Researcher: The target is prophage pi2 protein 36, possibly a single domain of it: MMWDEEITLLTPDGYDEDSLGQQIPKTKKNIVLGYEKPMNRAEFYQAGQSGIEVTHTLVIHPFEYNNEQTLLYQGLLLTVVRHYKTSNEELELVCRLKVGDSNGQ

The starting nanobody, numbered sequentially along its chain, is: EVQLQASGGGLVQAGGSLRLSCAASRSISTFSYMGWYRQAPGKQRELVASILSVDYIYYPDSVKGRFAISRDNAENTVYLQMNSLKPEDTAVYYCNTVDGGLDSFWGQGTQVTVSS

Computed backbone of the complex, before any changes:
């Protein structure tokens, strides 16, 4: 396998203030290399039982992950639904498309 | 609450151009991500353009060189310029934005139909 897919891990990073005193949210970016893995049959069955629409499984190194809940991959914003370390070198991120289930106030 | 309204779709001949607009109900300067997606009948929704901040623009190979995403902060509007349109570009097009706090917002779609 080749660790050559760019995955940008995203975290909210406080606020800046504009010239009118309004808060502007900031986002921290951590760019890492990984690869995309096809969902195996067990993962597909488990996702279907929980009702979660999983779209991508990505693999990164465990030491690069700081519990980010959102990532950018090939222009897609994805939500990390689950993560689990499969070996000392591999952490799987199970992802779905980031949809408008947030507090869109 | 953020409202997004996509517009500018329509019927166009193959080889033609359209510009889609996505107007936001608040300042888009606070958004860290803006994306355009499309969905044809019987197919999954697919990304056609995105921008993260000002530096990270992405296009899939199917549209690269033909589509261009841009933003106009003064008009609170994100644009998708579509050139050299093909019948396979026929779809409902949706805009998506995410603010710096990573809250996500979606607009209603606009229909684009490209005739051969």

Modeller: All structures and outcomes here come from computational prediction and may not match real binding.

Researcher: The first round is L52F in CDR2, where the binder's Leu52 only grazes the target's Leu10, Lys29 and Leu72. What happens?

Modeller: It outperforms the start in silico and becomes the reference. The pose shifts, and Phe52 rests against those same residues. Its larger ring probably fills a hydrophobic space that leucine leaves open.

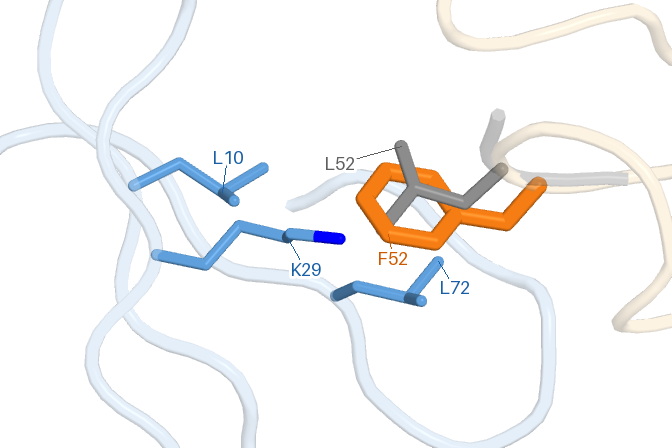
L52F beside Leu10, Lys29 and Leu72, with the old side chain gray, the new one orange and target residues blue. Only one of the repeated predictions is pictured each time, with dashes for its possible hydrogen bonds; only those that persist from model to model count as bonds in the text.

Researcher: What about F52Y with D99G, G101M and S104N in CDR3? Phe52 has those contacts, while the others skim the target, Asp99 and Gly101 around Pro25 and Thr27, Ser104 at Val99.

Modeller: The modelled interface deteriorates sharply, so the reference stays. In a shifted pose, Tyr52 trades the target's Lys29 for a hydrogen bond to Thr27, and the substituted CDR3 residues make no lasting contact. That loop may be disturbed, but no single substitution can be blamed.

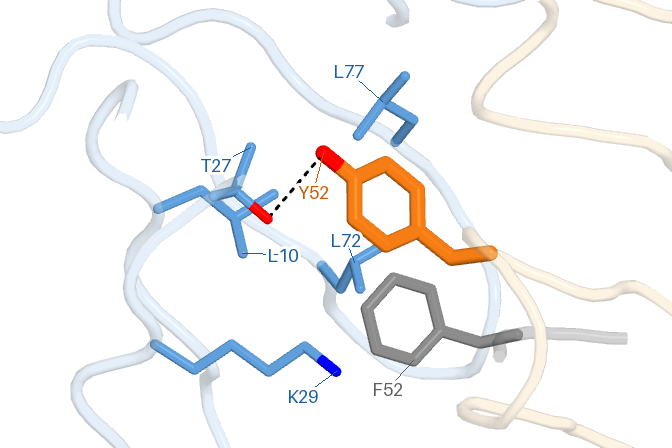
F52Y among the target's Leu10, Thr27, Lys29, Leu72 and Leu77.

Researcher: How does S32L fare? Ser32, in CDR1, just reaches the target's Thr27.

Modeller: It ranks higher and is carried forward. Leu32 leans on Thr27, plausibly because a longer nonpolar side chain can cover threonine's methyl group. The pose also adjusts, bringing the binder's Tyr33 against Gly75 and its Tyr37 against Leu76.

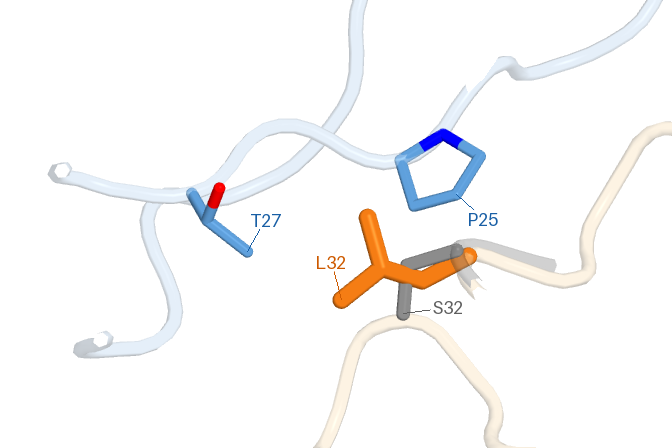
S32L near the target's Pro25 and Thr27, with the old binder laid onto the new pose.

Researcher: Take S53G, G100Y and D103R together. The binder's Ser53 and Asp103 have no stable contact, and Gly100 brushes the target's Pro12, Tyr15 and Pro25.

Modeller: The modelled interface improves, making this the reference. Tyr100 lies against Pro25 and hydrogen-bonds to Thr27 through its backbone, Arg103 meets the target's Asp101, and Gly53 makes no contact. Aromatic rings suit proline, and removing an acid near Asp101 may ease repulsion, though the contributions cannot be separated.

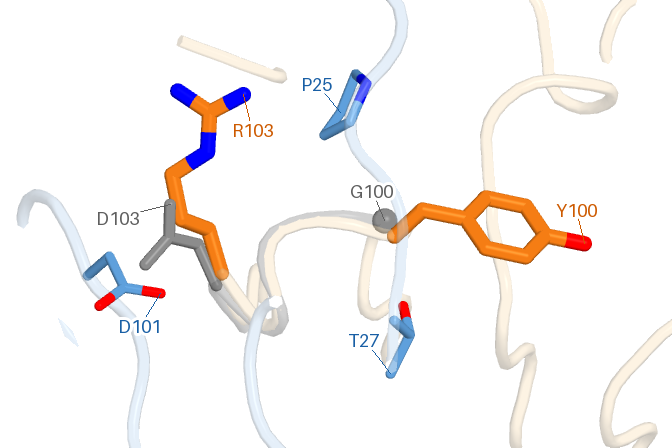
G100Y and D103R with the target's Pro25, Thr27 and Asp101, the old binder overlaid on the new pose.

Researcher: And Y56D, where CDR2's Tyr56 has no lasting hold on the target?

Modeller: The ranking is essentially unchanged, and the substitution is not kept. Asp56 makes no stable contact either, which probably explains why such different chemistry is tolerated.

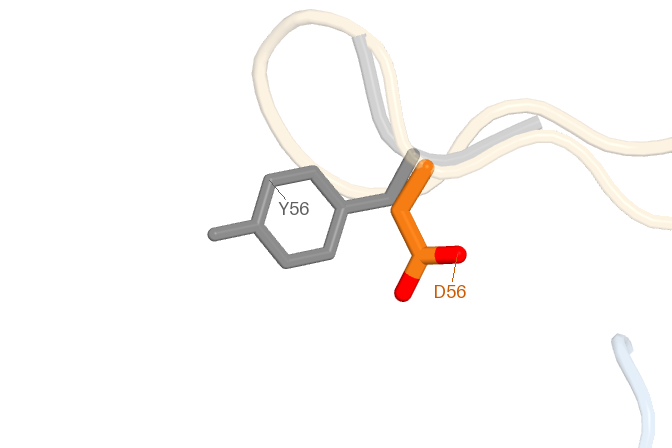
Y56D, with no target residue close enough to draw.

Researcher: What do F31L, M34L and V98A do? CDR1's Phe31 and Met34 do not engage the target, while CDR3's Val98 touches its Leu77 and Lys98.

Modeller: The variant draws level with the reference, which stays. Neither leucine engages the target, Ala98 only grazes Leu77, and the binder's Tyr100 picks up Lys26. Valine's contacts seem dispensable, unless something here compensates.

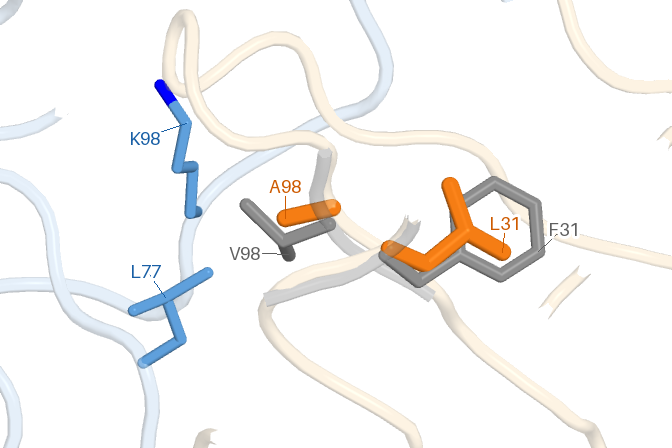
V98A and F31L, with the target's Leu77 and Lys98.

Researcher: Consider Y33L. CDR1's Tyr33 covers the target's Leu72, Gly75 and Leu77 and hydrogen-bonds to the Gly75 backbone.

Modeller: It underperforms by a wide margin in silico and is dropped. Leu33 hardly reaches those residues, the hydrogen bond disappears, and the binder's Leu32, Tyr37 and Phe52 each lose a contact. Hydrophobicity alone seems insufficient without tyrosine's reach and hydroxyl.

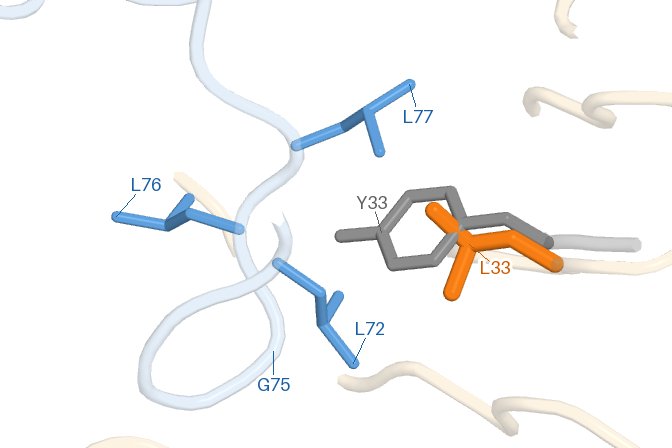
Y33L facing the target's Leu72, Gly75, Leu76 and Leu77.

Researcher: What follows from L32H, given that the binder's Leu32 leans on the target's Thr27?

Modeller: A much lower rank, so leucine stays. The pose moves, His32 meets the target's Pro25 instead, and the binder's Tyr100 loses its backbone bond to Thr27. The flat, polar ring probably fits this spot less well, and new contacts from CDR2 do not make up for it.

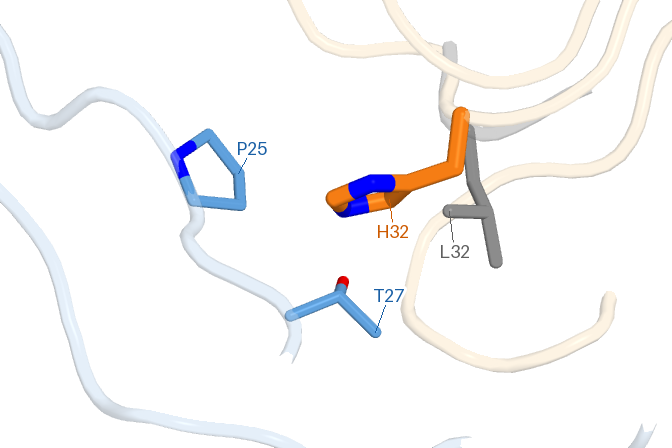
L32H near the target's Pro25 and Thr27, with the old binder laid onto the new pose.

Researcher: Now combine V54E, Y56D, V98A and G101A. The binder's Val54 and Tyr56 lack stable contacts, Val98 touches the target's Leu77 and Lys98, and Gly101 skims Pro12 and Pro25.

Modeller: This combination outperforms the reference in silico and replaces it. Ala101 settles against Pro25, and the binder's Ser50 gains contact with Gly75. Glu54 and Asp56 stay clear, and Ala98 grazes Leu77. Earlier variants carrying Y56D or V98A made little difference, so alanine's methyl on Pro25 is a plausible contributor, but it is not isolated.

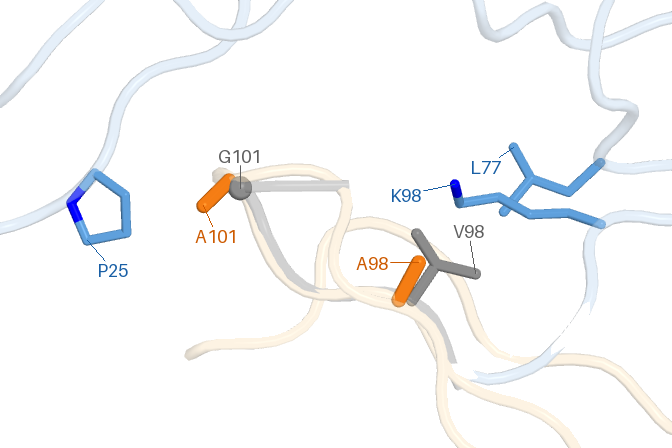
G101A and V98A with the target's Pro25, Leu77 and Lys98.

Researcher: What of F52I, Y58N, L102D and R103H? Phe52 contacts the target's Leu10, Lys29 and Leu72, Tyr58 its Gln74 and Gly75, and Arg103 its Asp101. Leu102 nestles among Leu10, Thr11, Pro12, Thr27 and Thr70, with a backbone bond to Lys98.

Modeller: The variant ranks far lower and is discarded. It cannot be placed reliably on the target, so its contacts are unknown. Removing aromatic rings while putting a charge into a largely nonpolar site could well explain that, though the individual costs are unclear.

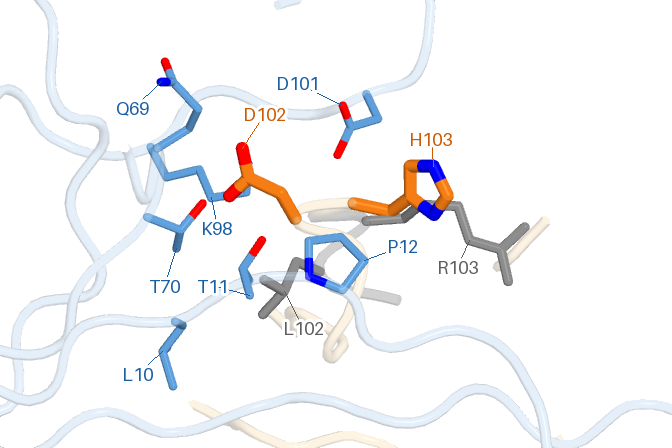
L102D and R103H laid onto the reference pose, near the target's Leu10, Pro12, Thr70, Lys98 and Asp101.

Researcher: How about Y100K, L102H, R103D and F105S, all in CDR3? Tyr100 engages the target's Pro25 and Thr27, Leu102 the site around Leu10, and Arg103 Asp101, while Phe105 brushes the target's Gly100.

Modeller: Together they make the modelled interface deteriorate severely, and none is kept. The pose shifts, His102 and Ser105 have no stable contact, Lys100 skims Pro12 and Thr27, and Asp103 grazes Lys98. The loop probably loses its nonpolar anchoring, which a new salt bridge from the binder's Asp56 to Lys29 does not offset.

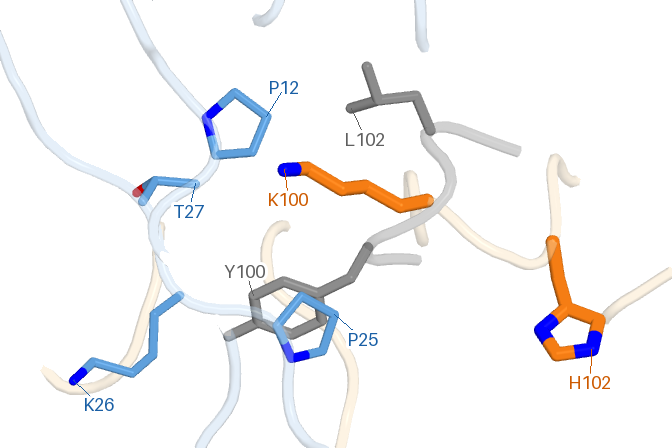
L102H and Y100K with the target's Pro12, Pro25, Lys26 and Thr27, the old binder overlaid on the new pose.

Researcher: What does Y33E do to the position where tyrosine spans the target's Leu72, Gly75 and Leu77?

Modeller: It underperforms heavily in silico, with no trustworthy placement, and Tyr33 stays. Glutamate would probably bury a charge between leucines, and its carboxylate cannot donate a hydrogen bond as tyrosine's hydroxyl can.

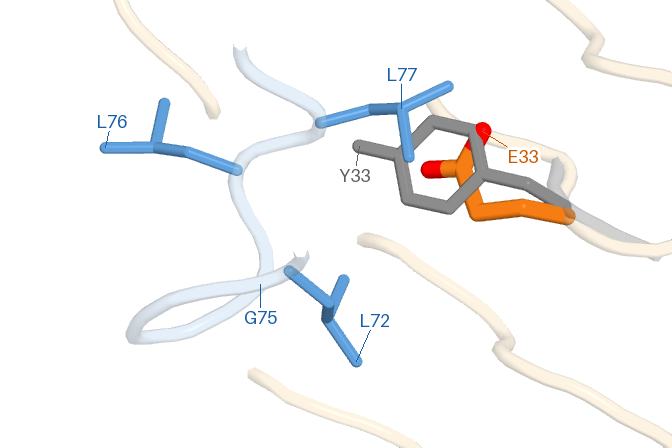
Y33E laid onto the reference pose beside the target's Leu72, Gly75, Leu76 and Leu77.

Researcher: And S50D? CDR2's Ser50 sits against the target's Gly75 and hydrogen-bonds to its backbone.

Modeller: That ranks far below the reference and is set aside. The prediction finds no dependable binding mode. A small hydroxyl likely suits this close approach to the backbone, where aspartate adds both bulk and charge.

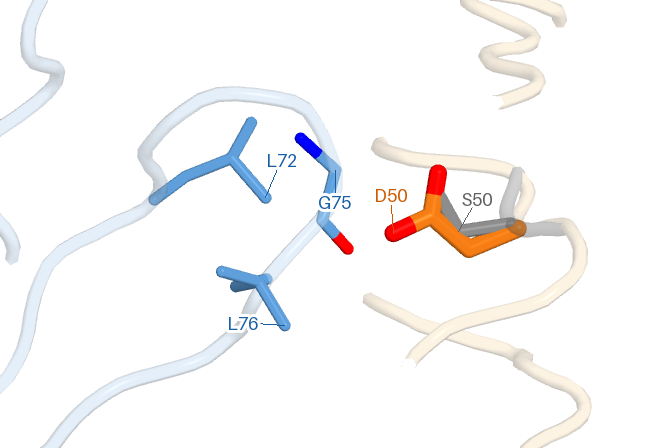
S50D laid onto the reference pose near the target's Leu72, Gly75 and Leu76.

Researcher: Take Y33K, S50G, R103V and S104T. Tyr33 and Ser50 both bond to the target's Gly75, and Tyr33 also covers Leu72 and Leu77. Arg103 touches Asp101, while Ser104 touches Lys98 and forms backbone bonds with Asp101.

Modeller: The modelled interface deteriorates greatly, leaving the reference in place. Lys33 keeps Leu72 and the Gly75 bond but misses Leu77, and Gly50 and Val103 disengage. Thr104 keeps much of serine's role and adds a bond to the target's Val99, while the binder's Trp106 loses its bond to Lys98. Thinner coverage around Gly75 is a possible cause.

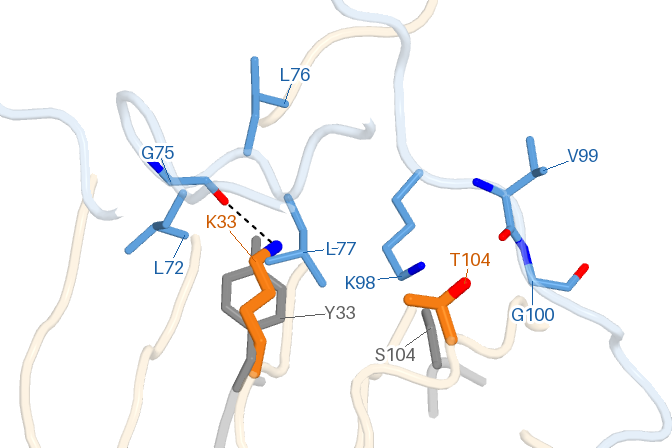
S104T and Y33K with the target's Leu72, Gly75, Leu77, Lys98 and Val99.

Researcher: What about R103N alone, where the binder's Arg103 lies against the target's Asp101?

Modeller: The two rank about equally, so arginine stays. Asn103 only brushes Asp101, suggesting that neither the close contact nor the positive charge matters much.

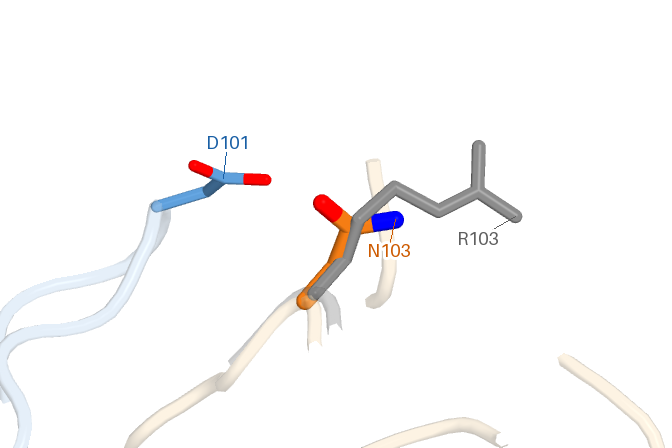
R103N beside the target's Asp101.

Researcher: And Y33S, A101E, R103A and S104T? Tyr33 covers the target's Leu72, Gly75 and Leu77, Ala101 touches Pro25, Arg103 meets Asp101, and Ser104 engages Lys98 and Asp101.

Modeller: This set ranks lower and is not adopted. Ser33 only grazes Leu77, Ala103 disengages, and Thr104 keeps Lys98 but lacks the bonds to Asp101. Glu101 holds Pro25 and adds a hydrogen bond to the target's Tyr15. That might cushion the loss of Tyr33, but the contacts leave it uncertain why the drop is milder than with Y33L.

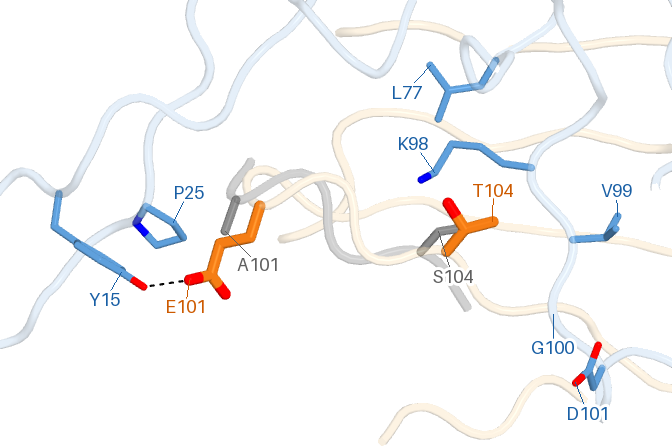
S104T and A101E with the target's Tyr15, Pro25, Lys98 and Asp101.

Researcher: Which design is best overall?

Modeller: The reference carrying S32L, L52F, S53G, V54E, Y56D, V98A, G100Y, G101A and D103R. It ranks far higher than the start, with a confidently predicted interface: EVQLQASGGGLVQAGGSLRLSCAASRSISTFLYMGWYRQAPGKQRELVASIFGEDDIYYPDSVKGRFAISRDNAENTVYLQMNSLKPEDTAVYYCNTADYALRSFWGQGTQVTVSS

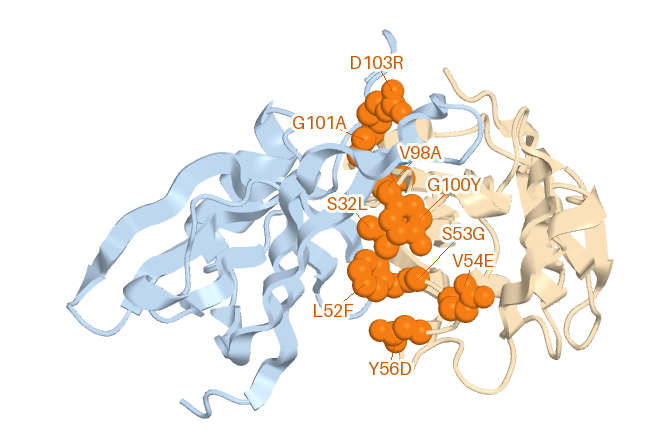
The final complex, target pale blue and binder pale orange, with side chains that differ from the start as orange spheres.

Researcher: What does this target want from a binder?

Modeller: The predictions favor nonpolar coverage of its strands, secured by hydrogen bonds to its backbone. On the binder, that means Tyr33 and a small Ser50 at the target's Gly75, Phe52 over Leu10 and Leu72, and Leu32 on Thr27. Tyr58 and the framework's Tyr37, Leu47 and Trp106 extend the coverage.

In CDR3, they favor Leu102 beside the target's Leu10 and Pro12, with Tyr100 and Ala101 on Pro25, although that evidence comes from combined substitutions. Positions 56 and 103, and probably 98, have latitude. They disfavor replacing Tyr33, histidine at 32, an acid at 50 and, less certainly, polar side chains at 102.